# Replacements in a minibinder against a Sulfolobaceae histidine kinase

The target is a histidine kinase from Sulfolobaceae.

Target sequence: MKVEELMNKVVVTVNIETPMKELLDVLSREKSGRVIVMDKDKPISVITTRSIIAALSEYGESLFNLRASDLMSEDLIAVSPEDEVGYVIRKMIANNIGGVPVIDKNVILGIFTEREAVNLASKIQIPGFVESVMSKRIITADKCVDLLSASTIMFRNNLRRLPVTEGGKLIGIVTAADIVKYVSRKGVSGKVLDAGTRNPITVSKYTSISEAAKIMRDKNIGTLPVVDEKLEGIVTERDILFSLITQLS

Starting binder sequence: DELVKEIIIERRGDPDKFHELVKEATDEALDIMEKLGVKFVIIYHFSGDGDLQIAKIRIFKYN

All structures and effects on binding described here are computed predictions, not measurements.

## Round 1: Q53Y

The binder carrying Q53Y is predicted to bind more weakly than its parent, the starting design. Gln53, on the binder's third strand, forms a hydrogen bond with target Asp25. With tyrosine there, the binder cannot be placed reliably on the target. A bulky ring may be a poor substitute for a flexible amide beside this carboxylate. The parent keeps Gln53.

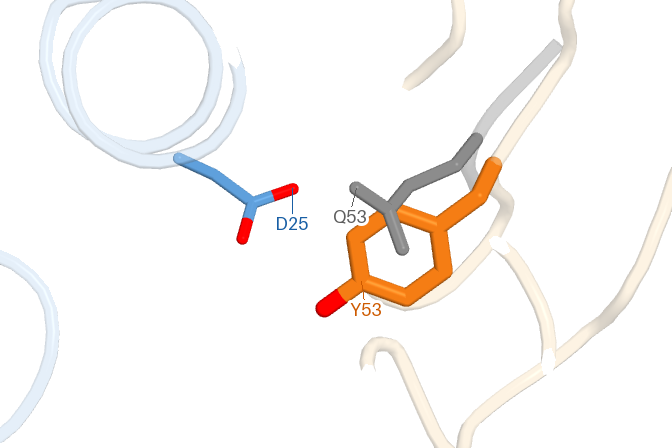
The Q53Y site, with the old side chain in gray, the new one in orange and target Asp25 in blue. Here and below, any dashes link polar atoms that lie close in one sampled model; only those that persist from model to model count as bonds in the text.

## Round 2: K39H

Should K39H be made, recognition of the target is expected to deteriorate. Lys39, in a binder loop, forms a salt bridge with target Glu4. Histidine is shorter and mostly uncharged at neutral pH, so it probably cannot sustain that pairing, although the variant's modelled position is too uncertain to confirm this. Lys39 stays.

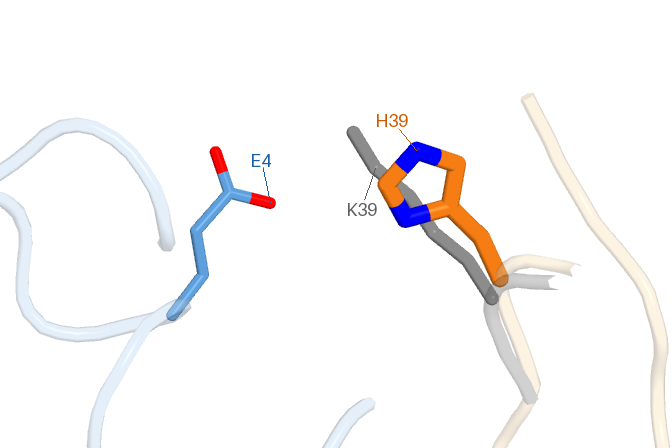
K39H beside target Glu4, with the variant superimposed on the parent's pose.

## Round 3: H19S

The H19S mutant shows diminished target binding in the prediction. From the binder's first helix, His19 hydrogen-bonds to target Asp25 and Arg29 and also rests against the arginine. No dependable arrangement emerges for the variant, but serine is plausibly too small to span the gap to this target helix. The replacement is dropped.

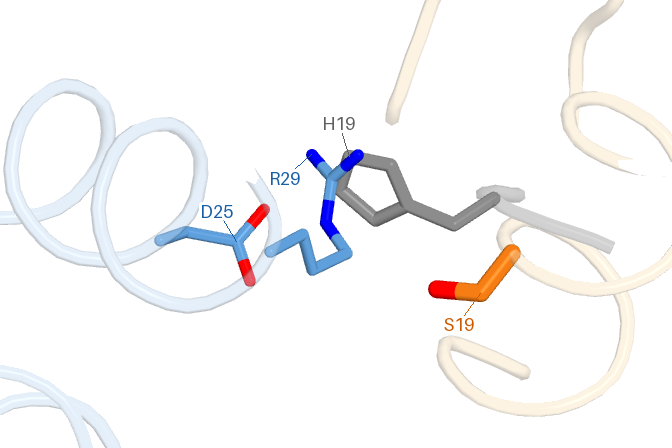
H19S with target Asp25 and Arg29.

## Round 4: K39R

According to the prediction, K39R makes the binder worse at holding the target. Arginine preserves the positive charge that binder Lys39 offers to target Glu4, yet the complex is no longer well defined. Together with round 2, this suggests that lysine's shape matters as well as its charge. The parent is unchanged.

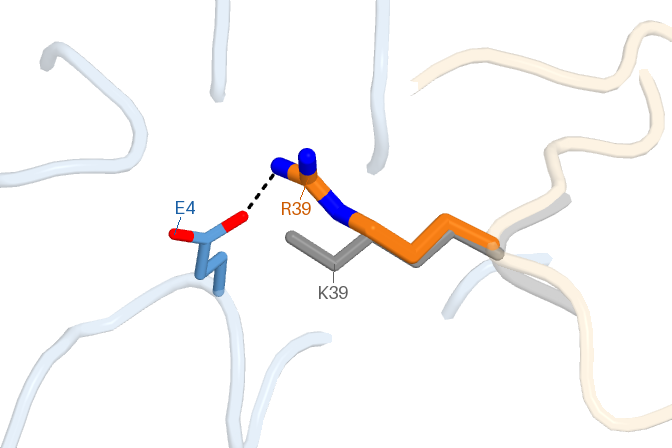
K39R near target Glu4.

## Round 5: D1M

Following D1M, the target is expected to be bound better than by the parent. At the binder's amino terminus, Asp1 only grazes target Val107, whereas Met1 settles against it. A flexible, nonpolar side chain probably suits the valine better than a carboxylate, which is costly to remove from water. This variant becomes the parent.

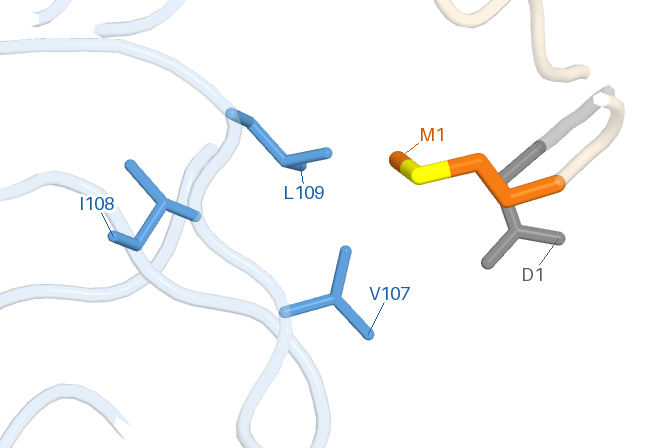
D1M alongside target Val107, Ile108 and Leu109.

## Round 6: I42D and Y62S

Applied together, I42D and Y62S are predicted to be detrimental to binding. Ile42, on the binder's second strand, makes backbone hydrogen bonds with target Lys9 and Val11; Asp42 merely brushes Lys9. Binder Tyr62, in the terminal loop, leans on target Leu109, while Ser62 finds no lasting partner.

The binder shifts, and although it picks up contacts elsewhere, its Tyr44 loses backbone pairing with target Val11 and Thr13. Aspartate is a poor strand former and may loosen this shared sheet, but the two replacements cannot be judged separately. Neither is kept.

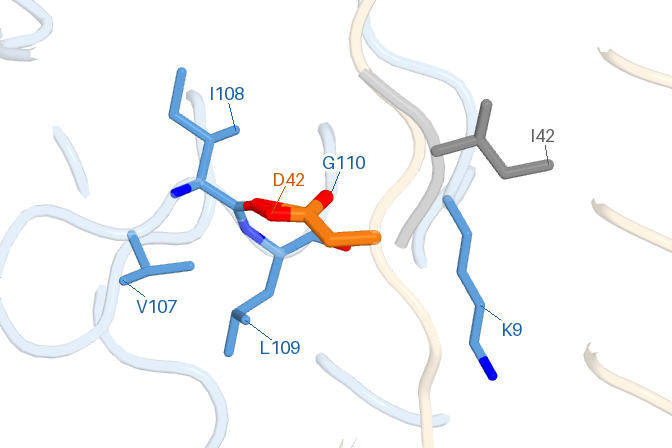
I42D with target Lys9 and the segment from Val107 to Gly110.

## Round 7: G48T and Q53R

With G48T and Q53R, the binder is predicted to bind far more strongly than the parent. Gly48, on the binder's second strand, scarcely reaches target Glu22, but Thr48 supplies a side chain that lies against it. On the next strand, Arg53 exchanges the glutamine's hydrogen bond to target Asp25 for salt bridges with Glu22 and Asp25.

A long cationic side chain is a natural match for this acidic patch, though the gain belongs to the pair. Both replacements pass into the new parent.

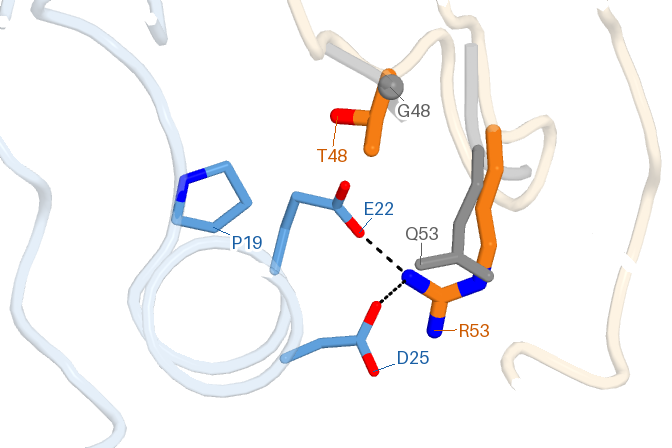
G48T and Q53R with target Pro19, Glu22 and Asp25.

## Round 8: F40E and Y62L

Should F40E and Y62L be made, predicted recognition deteriorates sharply. Phe40, on the binder's second strand, lies along target Lys9, which Glu40 hardly contacts. Binder residue 62 trades target Leu109 for Lys9, and binder Val41 also meets that lysine. Meanwhile, the salt bridge from binder Lys39 to target Glu4 disappears. The loss of either aromatic ring could contribute, and the parent retains both.

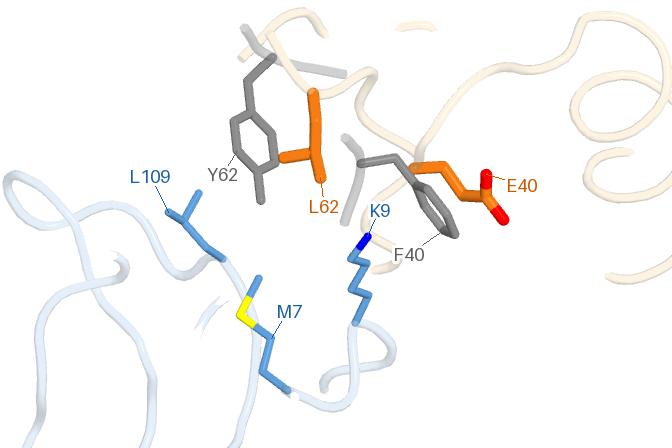
F40E and Y62L with target Met7, Lys9 and Leu109.

## Round 9: F40Q

In the F40Q mutant, computed target binding is diminished. Binder Gln40 makes only glancing contact with target Lys9 and Leu109, and some added packing by binder His19 and Arg53 does not compensate. Lysine has a long hydrocarbon stem, which a phenyl ring probably covers better than an amide can. Phe40 stays.

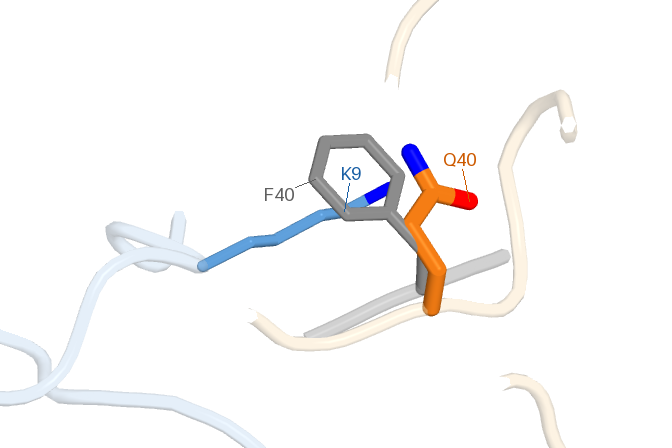
F40Q beside target Lys9.

## Round 10: F40E

According to the prediction, F40E alone makes the binder much worse at holding the target. This happens even though binder Glu40 now forms a salt bridge with target Lys9. Surface ion pairs compete with water and often contribute little, so the packing of Phe40 appears to be worth more than a complementary charge. F40E could therefore account for much of the loss in round 8. It is discarded.

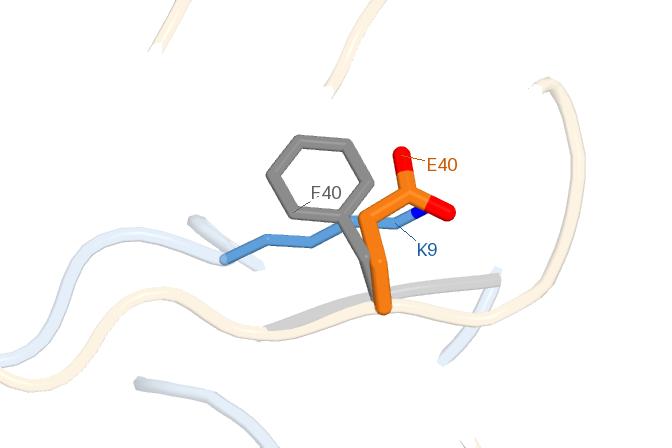
F40E beside target Lys9.

## Round 11: T48N

Following T48N, the target is predicted to be bound far less well than by the parent. Binder Asn48 retains the threonine's contact with target Glu22 and adds Pro19, so the contacts do not explain the loss. One possibility is that β-branched threonine supports the strand better than asparagine does. The parent keeps Thr48.

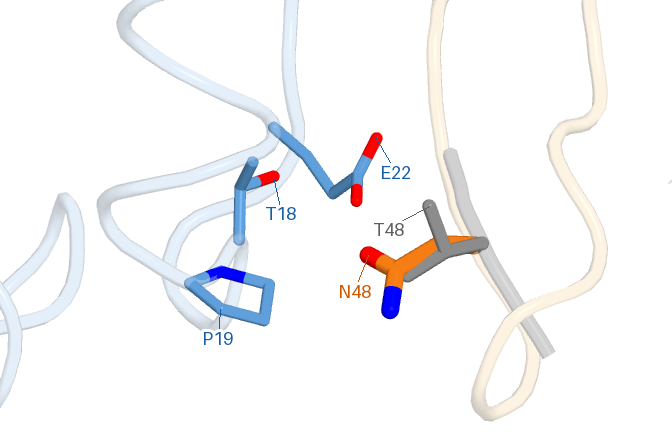
T48N with target Thr18, Pro19 and Glu22.

## Round 12: L30Y and Y44V

Applied to this binder, L30Y and Y44V are predicted to be beneficial. On the binder's first helix, Leu30 has no persistent target contact, whereas Tyr30 reaches target Val10. On its second strand, Val44 gives up the tyrosine's packing against target Val10 and Val12 but preserves the backbone bonds to Val11 and Thr13.

The binder helix also engages more widely: its His19 meets target Val26, its Thr26 meets target Val10, and its Glu34 forms a salt bridge with target Lys9. A smaller residue on the strand may leave room for the helix to approach, although neither replacement is tested alone. Both are carried forward.

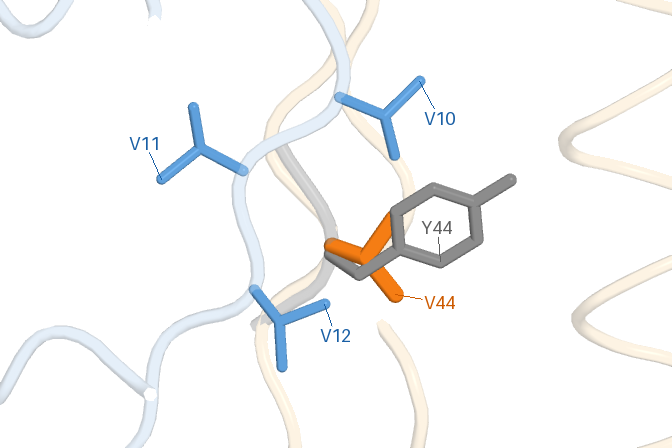
Y44V with target Val10, Val11 and Val12.

## Round 13: I42W and R53K

The binder bearing I42W and R53K is predicted to bind far more weakly than the parent. Locally, little changes. Binder Trp42 keeps the backbone bonds to target Lys9 and Val11 and the contact with Val10, and binder Lys53 still pairs with target Glu22 and Asp25.

However, binder Ile43 parts from target Ile108, and binder His45 from target Met38. The large indole may disturb the strand's seating, or lysine may serve the acidic patch less well than arginine; the contacts do not settle the matter. Neither replacement is retained.

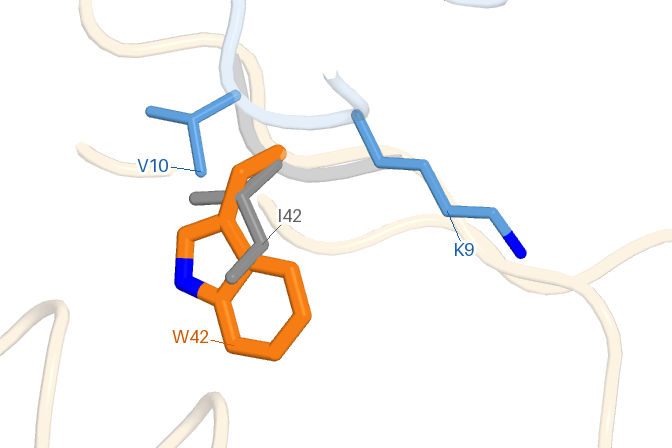
I42W with target Lys9 and Val10.

## Round 14: V41M and I42Y

Should V41M and I42Y be made, recognition is expected to deteriorate greatly. In the parent, Val41 touches target Leu109, while Ile42 pairs with the target backbone and rests on target Val10. The variant has no trustworthy placement from which to read new contacts. Both replacements put longer side chains where β-branched ones stood, which may crowd the paired strands. The parent stands.

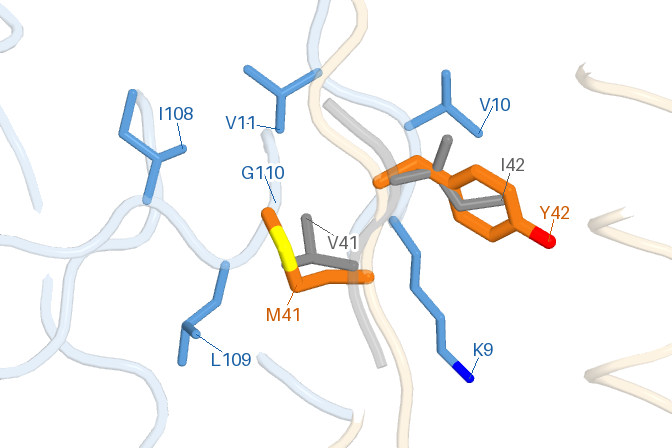
V41M and I42Y with the target segments Lys9 to Val11 and Ile108 to Gly110.

## Round 15: F40P and F46D

In the mutant combining F40P and F46D, modelled binding is severely diminished. Binder Pro40 loses most of the phenylalanine's contact with target Lys9. Further along the strand, binder Asp46 keeps the backbone bond to target Thr13 and the contact with target Val26, but no longer covers Val12.

Proline fits poorly in strands, and aspartate brings charge to a nonpolar surface, so either could be responsible. Both phenylalanines remain in the parent.

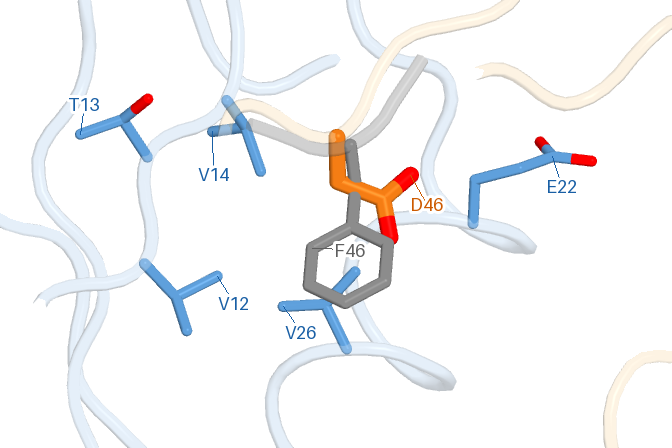
F46D with target Val12, Thr13, Val14, Glu22 and Val26.

## Round 16: H19F

According to the prediction, H19F makes the binder no better or worse at holding the target. Binder His19 hydrogen-bonds to target Asp25 and lies against Val26 and Arg29; Phe19 contacts the same residues without the hydrogen bond. Since serine fares worse in an earlier parent, a ring that fills this space may matter more than polarity. With no clear gain, His19 stays.

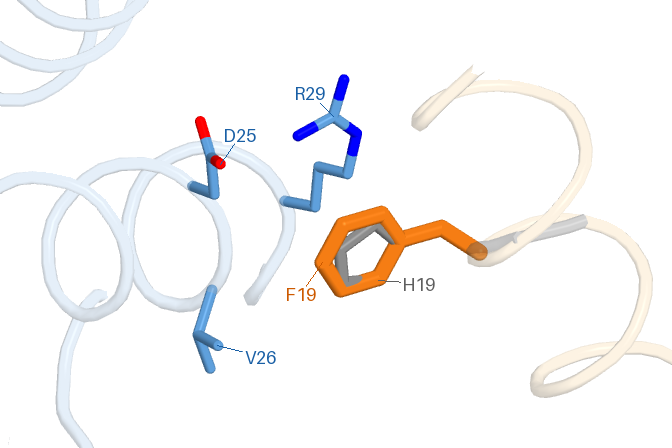
H19F with target Asp25, Val26 and Arg29.

## Round 17: H19F and H45N

Following H19F and H45N, the target is expected to be bound about as well as by the parent. Binder Phe19 behaves as before. On the binder's second strand, His45 hydrogen-bonds to target Thr13 and nestles against Val14, Asn15 and Met38, whereas Asn45 hydrogen-bonds to Thr13 and Asn15.

Binder Val44 gains a backbone hydrogen bond to target Thr13, while binder Ile43 loses its packing with target Val11 and Ile108. Added polar bonds may offset the lost packing. The parent is retained.

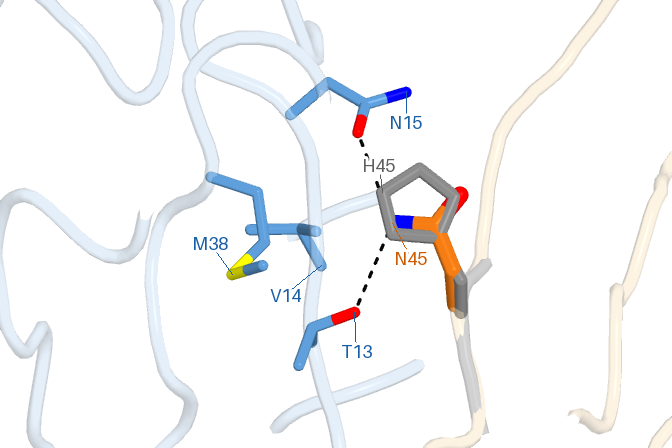
H45N with target Thr13, Val14, Asn15 and Met38.

## Round 18: E20Q and E34M

Applied together, E20Q and E34M are predicted to be roughly neutral for binding. Both lie on the binder's first helix, where residue 20 makes no sustained target contact in either form. Met34 gives up the salt bridge from Glu34 to target Lys9 and forms nothing in its place, suggesting that this ion pair contributes little. Neither replacement is adopted.

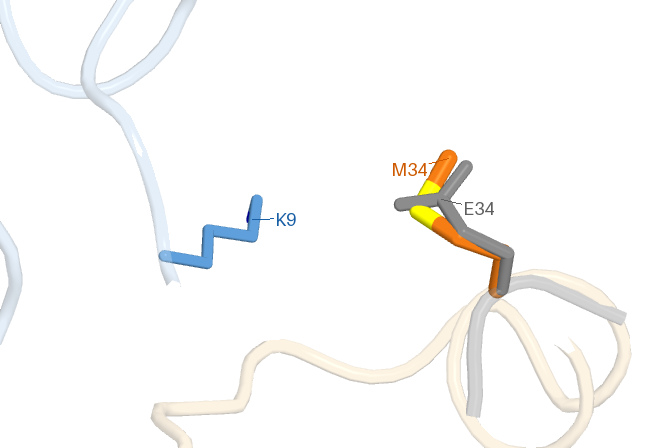
E34M with target Lys9.

## The final design and what the target favors

The best design is the parent established in round 12. It carries D1M, L30Y, Y44V, G48T and Q53R, has a confidently modelled interface, and is predicted to bind far better than the starting design.

Final binder sequence: MELVKEIIIERRGDPDKFHELVKEATDEAYDIMEKLGVKFVIIVHFSTDGDLRIAKIRIFKYN

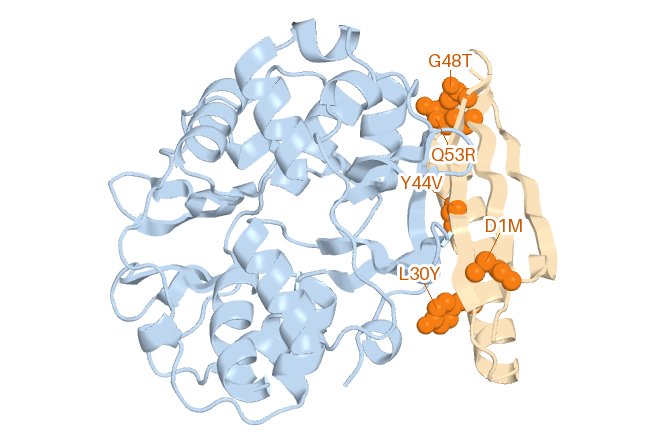
The whole final complex, with the target in pale blue, the binder in pale orange and side chains that differ from the start as orange spheres.

The predictions favor a binder that extends the target's sheet, with the backbone of binder residues 42, 44 and 46 bonded to target Lys9, Val11 and Thr13. Compact β-branched residues suit binder positions 41 and 42; variants with bulky residues there, or with aspartate at 42 or 46, fare worse, though each carries a pair of replacements. Valine at binder position 44 is favored together with Tyr30, which covers target Val10.

Around this strand, the predictions favor nonpolar packing: binder Phe40 along target Lys9, binder Phe46 against target Val12 and Val26, and binder Met1 on target Val107. Glutamine and especially glutamate are best avoided at position 40. Binder position 19 accepts histidine or phenylalanine, with serine disfavored, and position 45 tolerates asparagine, at least alongside Phe19.

Charge appears most useful opposite the target's acidic residues. The favored binder presents Arg53, accompanied by threonine rather than asparagine at 48, to target Glu22 and Asp25, and lysine rather than histidine or arginine at 39 to target Glu4. At target Lys9, by contrast, the predictions favor covering the side chain with an aromatic ring over pairing with its charge.